Target, a PadR family transcriptional regulator from a Clostridiaceae bacterium: MNQTNPKSGTAEGMRDNFKKATVEMLILHLLSEKTMYVYQMIQDIEILSKGHYKVATLYPAIYRLQKFGYIEEHDKKVSEDNRLRRYYRITDAGHVYLKALKDDYNHLSKGVQSILKSHPQ

Starting antibody Fv: VH: EVQLVQSGAEVKKPGESLRISCKGSGYKFTSHKITWVRQMPGKGLEWMGRILPLISDINYSPSFQGHVTISADKSISTAYLQWSSLKASDTAMYYCARIDWHLGGAFDYWGQGTLVTVSS VL: DIQMTQSPSSLSASVGDRVTITCRASQSIISTFNWYQQKPGKAPKLLIYAASNLQSGVPSRFSGSGSGTDFTLTISSLQPEDFATYYCQQLDYFGLYTFGQGTKVEIK

A model of the two together, with the target as the first chain:
Amino acid sequence: MNQTNPKSGTAEGMRDNFKKATVEMLILHLLSEKTMYVYQMIQDIEILSKGHYKVATLYPAIYRLQKFGYIEEHDKKVSEDNRLRRYYRITDAGHVYLKALKDDYNHLSKGVQSILKSHPQ
Amino acid sequence: EVQLVQSGAEVKKPGESLRISCKGSGYKFTSHKITWVRQMPGKGLEWMGRILPLISDINYSPSFQGHVTISADKSISTAYLQWSSLKASDTAMYYCARIDWHLGGAFDYWGQGTLVTVSS
Amino acid sequence: DIQMTQSPSSLSASVGDRVTITCRASQSIISTFNWYQQKPGKAPKLLIYAASNLQSGVPSRFSGSGSGTDFTLTISSLQPEDFATYYCQQLDYFGLYTFGQGTKVEIK
């Protein structure tokens, strides 16, 4: 894991950090409603965010969520494109974690908006 | 052998309170969302809201927000639908159902229904 | 705020007929789409989940199709026990459900 981050100190790099900090919450939110395979999650995140939240892969986030027991592989099914796909489900621990993530995000987001709307007038 | 058993029919007057129940068995009650559906006489199905009993996470239909209270008691595997003050327009059949995320969030098992009649 | 409109509101058909019921959403359905059957005096019963998947125990004469805004339930050869009211349902990404108004299938 010895990578130099050439995007450090750039807006692109900060966008990437924001996505890393929020993507697990989005995955858990989608899976709280139904089981899904990874490509389906990638597509739905882009569509639901109206193109503002695009990801090339979710596998690092999926691996972390599985490692901590927040999601698990549920079943393998043939999807609509005739491929065998791994479907994931949220666990009970995942539901508890998602609630905490949403609450924290909402509180922090309100705080950030309050600061950004304040004026040095 | 998943079963949802609802409390019996109710006859009430406007202004009275009411709580009806839905007891789940044959599955892990806390890990599945449970939902309430209204059907007015001769009318279609209306989704009212749902709860995940594990964490008491509740979503209401906008049409029912503030008009009913959904809750659950995990220790007895029971969900509730409650009115603080009934209206004649609350006369309807009320169903509970289990939401199964494996089936894409479909309502796979339904209770038998509870008829609530509110008349002056 | 997604609205679901079923067509027709009612129909009369004979045993053996092919019956088609449509459901149109006011916006593209991104999450999921389901079909239910309800017989008089009974609770609804799940028929089709995720637009095209047959629930366990549902006869193969039932099928579902569609995507986006247009969804169809088809009964290939109507049987006496199929006279009922049919409801479509969608789930949005906020965990909110909407039913269509129903389609009553009656014996001719």

Residues are numbered sequentially along each chain, and those without a heavy-chain or light-chain label belong to the target. All structures and binding effects here were computed, and none was measured.

The site spanned helices and strands. On one side, heavy-chain K28, S31 and L54 met D92, while heavy-chain L52 and I55 lay against the helix carrying H95, V96 and K99. In the middle, heavy-chain K33 and R50 formed salt bridges with E33, and heavy-chain W101 and H102 reached the strands at T35, H74 and R89. On the other side, light-chain I30, S31 and Y93 engaged H29, K34, I47 and L48.

## Heavy-chain I55L/D57E

With heavy-chain I55L/D57E, predicted binding was stronger, and this variant became the current lead. Leucine rested against H95, V96 and K99 as isoleucine had, and neither acid at position 57 made a lasting contact. Light-chain Y93 gained packing against E33. Moving the side-chain branch may have improved the fit against the helix, but neither change was tested alone.

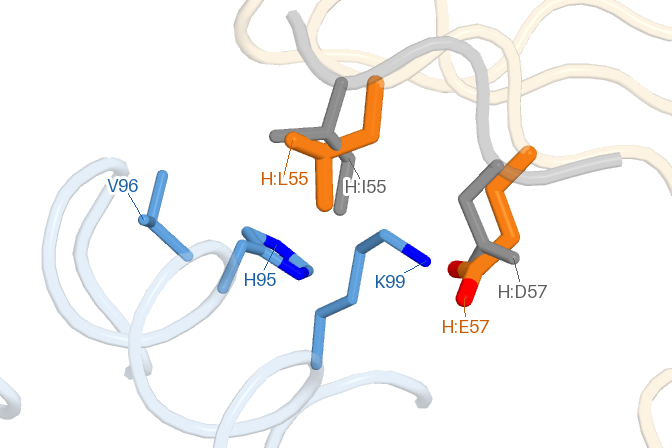
Heavy-chain I55L/D57E near H95, V96 and K99, with old side chains gray, new ones orange and target residues blue. These views use one predicted model apiece and draw its polar contacts as dashes; the text goes by what most predictions agree on, which may be fewer bonds.

## Heavy-chain K33R

Heavy-chain K33R was predicted to be harmless but no improvement, so the lead kept lysine. Arginine preserved the hydrogen bond to the S32 backbone while losing the salt bridge with E33. That bridge may be dispensable when a long, positive side chain still reaches S32.

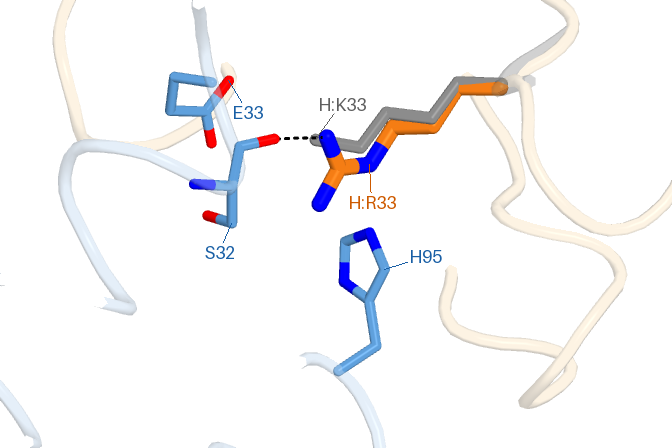
Heavy-chain K33R beside S32, E33 and H95.

## Light-chain Y93V

Computed binding went down sharply with light-chain Y93V. In the current lead, tyrosine lay against L30, E33, M36, D44 and L48, hydrogen-bonded to D44 and made a backbone hydrogen bond with H29. Valine retained only L48, and light-chain I30 lost touch with I47. Valine was probably too short to cover the surface that the ring had spanned.

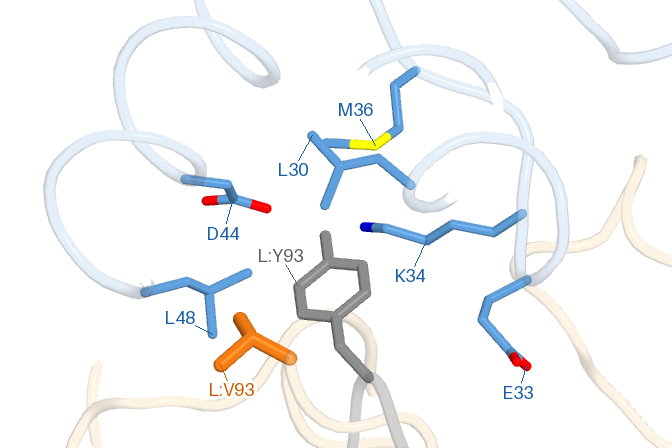
Light-chain Y93V among L30, E33, K34, M36, D44 and L48.

## Heavy-chain W101Q

Heavy-chain W101Q ranked better and was carried forward into the current lead. Tryptophan had leaned on T35, H74 and R89, whereas glutamine lay against K34. Both made the same backbone-to-backbone hydrogen bond with T35. A slimmer, polar side chain may suit this polar strand edge better than a bulky ring.

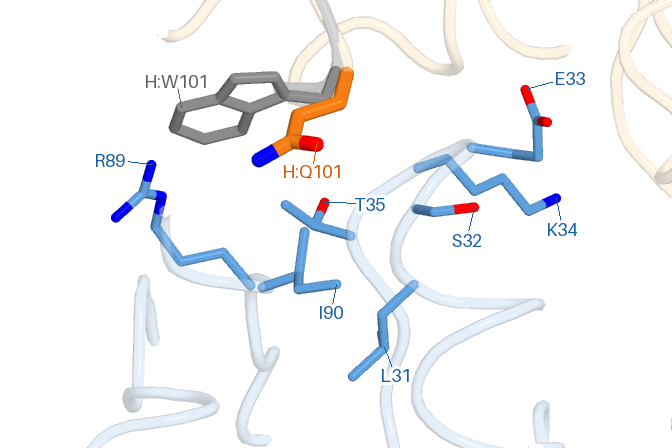
Heavy-chain W101Q with the L31 to T35 stretch, R89 and I90.

## Heavy-chain L52K with light-chain S31K

Combining heavy-chain L52K with light-chain S31K made predicted binding much weaker. The leucine had packed against H95, and the serine had made a backbone hydrogen bond with K34. The variant could not be placed reliably on the target, so its contacts were unknown. Added positive charge near K34 or the H95 helix may have been unfavorable, but the effects could not be separated.

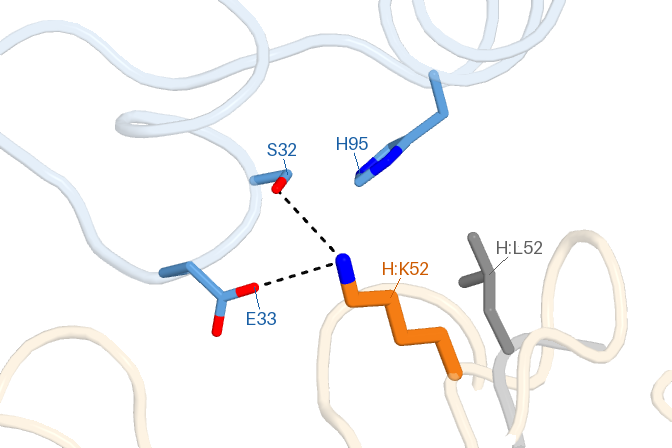
Heavy-chain L52K near S32, E33 and H95.

## Heavy-chain R50Y with light-chain S31Y

The variant carrying heavy-chain R50Y and light-chain S31Y was far inferior by the score. No dependable binding arrangement emerged. Tyrosine cannot reproduce the salt bridge from arginine to E33, and the other change put a large ring where serine had sat beside K34. Either could have caused the decline.

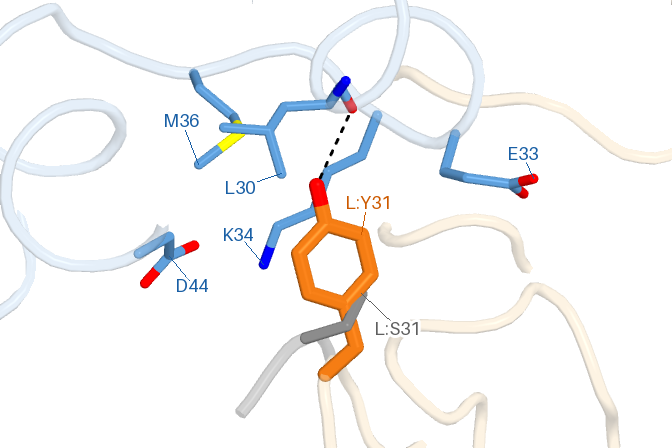
Light-chain S31Y near L30, E33, K34, M36 and D44.

## Heavy-chain K33Q with light-chain I30F

Heavy-chain K33Q together with light-chain I30F ranked far worse. The position of this antibody on the target was uncertain. Glutamine removed the charge from a residue that had bonded to S32 and E33, while phenylalanine enlarged one that had nestled against I47 and L48. Lost attraction and crowding were both plausible causes.

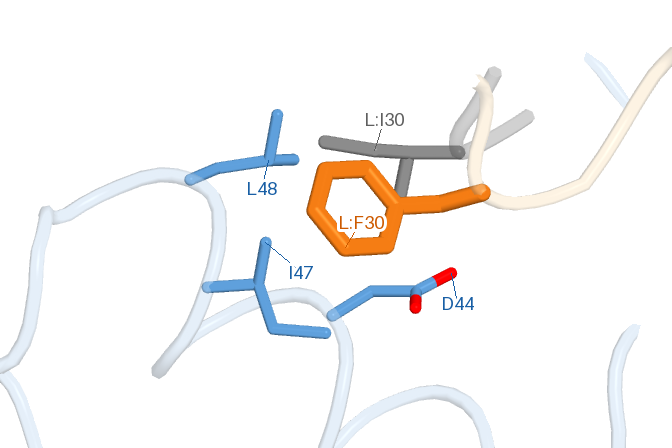
Light-chain I30F near D44, I47 and L48, with the variant overlaid on the earlier design's pose.

## Heavy-chain R50K/G104L

Heavy-chain R50K/G104L was predicted to be very harmful. Lysine kept the salt bridge with E33, and leucine reached T35 and Y87 where glycine had only grazed K34. Heavy-chain Q101 and H102 gained backbone hydrogen bonds with T35 and K77, respectively. However, heavy-chain Q101 left K34, and light-chain Y93 lost its H29 bond and E33 packing. The paired changes may have shifted the loops, gaining new contacts at the expense of more useful ones.

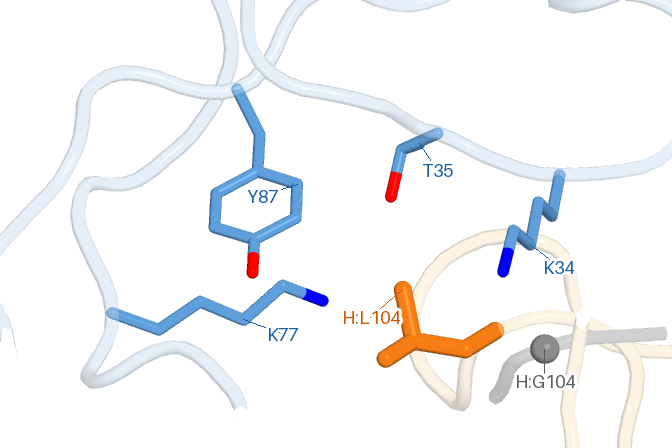
Heavy-chain G104L beside K34, T35, K77 and Y87.

## Heavy-chain K33H

After heavy-chain K33H, computed binding fell steeply. Histidine merely brushed S32, making neither the hydrogen bond nor the E33 salt bridge, although heavy-chain Q101 gained contact with E33. Since arginine had been tolerated without that bridge, the likelier problem was that a short, mostly neutral ring could not bond to the S32 backbone.

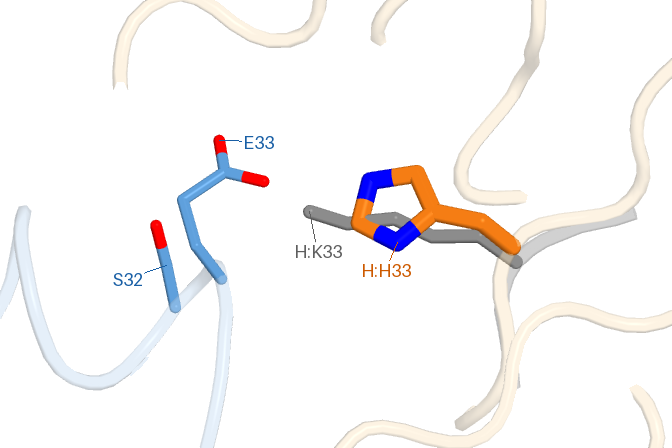
Heavy-chain K33H next to S32 and E33.

## Heavy-chain Q101R/H102P

Predicted binding was much weaker for heavy-chain Q101R/H102P. Arginine kept the backbone pairing with T35 and added a hydrogen bond to H95, but gave up K34. Histidine had packed against T35, H74 and R89 and hydrogen-bonded to H74, whereas proline only rested on H74.

Light-chain S31 gained a hydrogen bond to K34, but light-chain I30 lost I47, and light-chain Y93 lost L30 and its H29 bond. Proline restricts the backbone and has no polar side chain, which may have mattered, though arginine could share the blame.

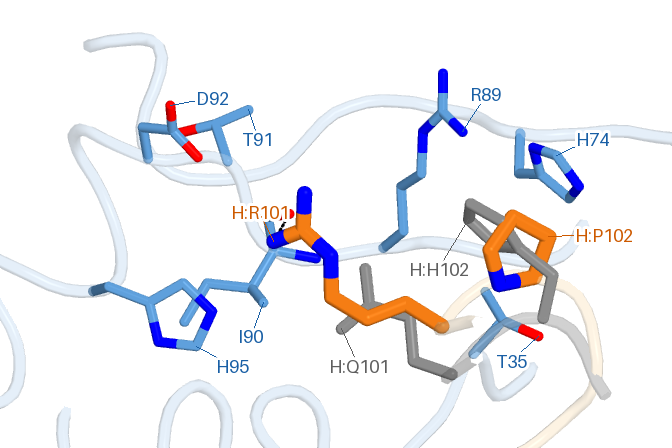
Heavy-chain Q101R/H102P near T35, H74, R89, D92 and H95.

## Heavy-chain L54Y

On its own, heavy-chain L54Y ranked far below the current lead. Leucine had sat against D92, but the tyrosine variant gave no trustworthy model of the complex. The ring may have been too large for the space beside this helix, though there were no reliable contacts to confirm it.

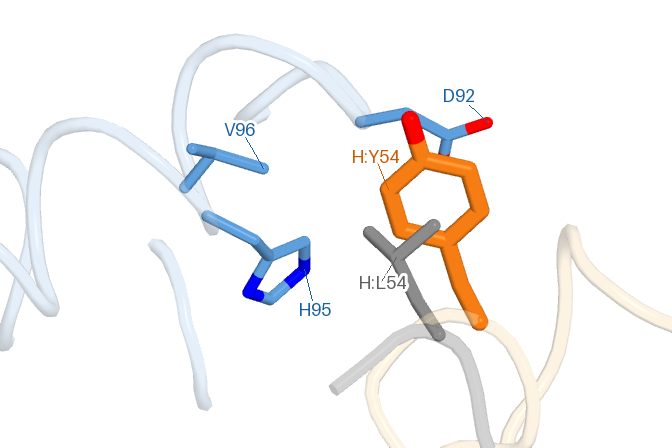
Heavy-chain L54Y near D92, H95 and V96.

## Heavy-chain L54I with light-chain Y93F

Computed binding went down when heavy-chain L54I was paired with light-chain Y93F. Isoleucine still touched D92. Phenylalanine preserved the H29 backbone bond and most of tyrosine's packing but, lacking the hydroxyl, lost the hydrogen bond and contact with D44. The decline was milder than with valine, suggesting that both ring and hydroxyl contribute, although the heavy-chain change may also have had a cost.

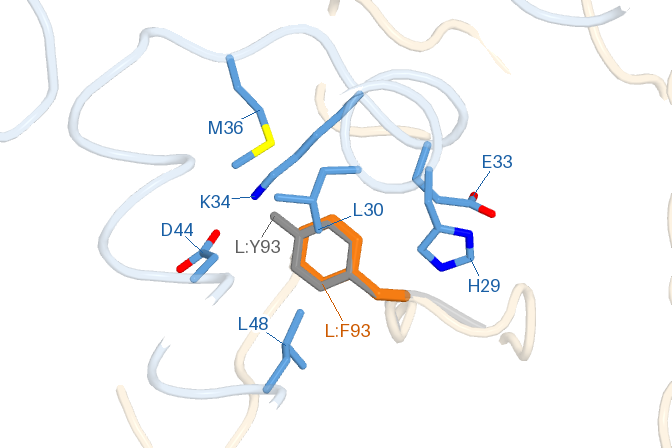
Light-chain Y93F among H29, L30, E33, K34, M36, D44 and L48.

## Heavy-chain L52Q

By the score, heavy-chain L52Q was markedly inferior. Glutamine lay against H95 just as leucine had, so the local contact did not explain the result. Across the interface, light-chain I30 lost I47, and light-chain Y93 lost E33 and M36. A nonpolar residue here may help seat the whole antibody, which would also fit the result for the lysine-containing variant.

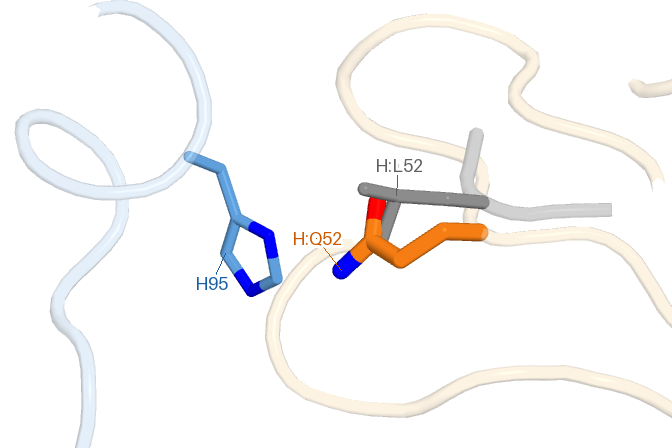
Heavy-chain L52Q beside H95.

## Heavy-chain K28R

Heavy-chain K28R left predicted binding about the same and was not adopted. Lysine's salt bridge with D92 gave way to a glancing contact, while heavy-chain L54 gained packing against H95. Either the bridge contributed little or the new packing made up for it.

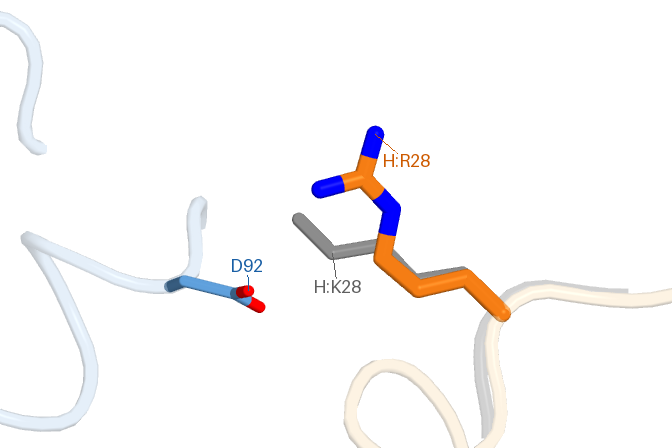
Heavy-chain K28R beside D92.

## Light-chain S31Y

Without an accompanying heavy-chain change, light-chain S31Y was predicted to be strongly harmful. Tyrosine pressed against E33 and K34, but the backbone hydrogen bond with K34 disappeared. Heavy-chain Q101 gained a hydrogen bond to the L31 backbone, while light-chain Y93 lost its hold on H29, L30 and E33.

The added bulk probably disturbed that neighboring tyrosine. This change could therefore have accounted for the earlier result with heavy-chain R50Y, leaving the importance of that arginine unsettled.

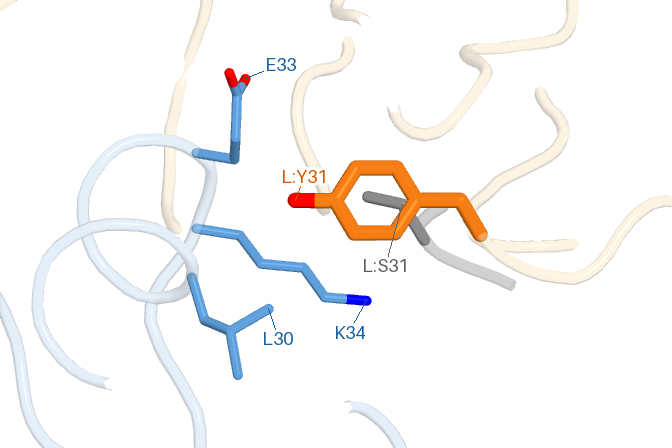
Light-chain S31Y near L30, E33 and K34.

## The resulting design and its target

The best design overall carried heavy-chain I55L/D57E/W101Q and the original light chain. It ranked far better than the start, with moderate confidence in its predicted interface.

Final sequence: VH: EVQLVQSGAEVKKPGESLRISCKGSGYKFTSHKITWVRQMPGKGLEWMGRILPLLSEINYSPSFQGHVTISADKSISTAYLQWSSLKASDTAMYYCARIDQHLGGAFDYWGQGTLVTVSS VL: DIQMTQSPSSLSASVGDRVTITCRASQSIISTFNWYQQKPGKAPKLLIYAASNLQSGVPSRFSGSGSGTDFTLTISSLQPEDFATYYCQQLDYFGLYTFGQGTKVEIK

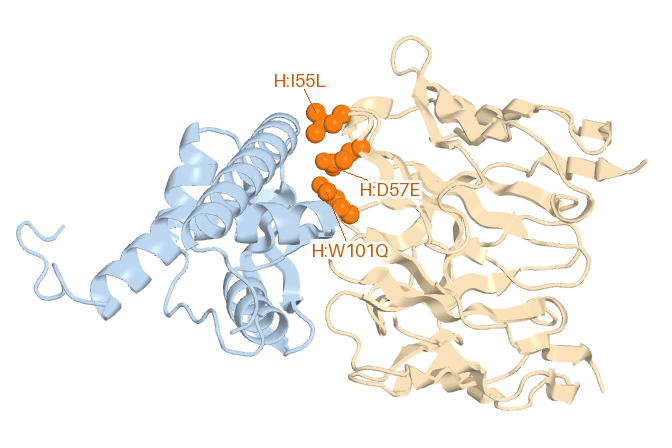
The final complex, with the target pale blue, the antibody pale orange and side chains that differ from the start as orange spheres.

The predictions favor tyrosine at light-chain 93, with its ring spanning the surface from L30 to L48 and its hydroxyl available to D44. Nearby, they favor a small serine at light-chain 31 beside K34. The lead also kept light-chain I30 against I47 and L48.

At the center, they favor lysine or arginine at heavy-chain 33 to reach the S32 backbone, and glutamine over tryptophan at heavy-chain 101, where the backbone pairs with T35. Heavy-chain R50 at E33 and H102 at H74 are reasonable to keep, although neither was changed alone.

Along the D92 to K99 helix, the predictions favor leucines at heavy-chain 52, 54 and 55, with the last supported only alongside heavy-chain E57. Heavy-chain 28 accepts lysine or arginine.

They argue against large rings at light-chain 31 or heavy-chain 54, a polar residue at heavy-chain 52, histidine at heavy-chain 33 and a small side chain at light-chain 93. New contacts deserve particular caution when they cost light-chain Y93 its own.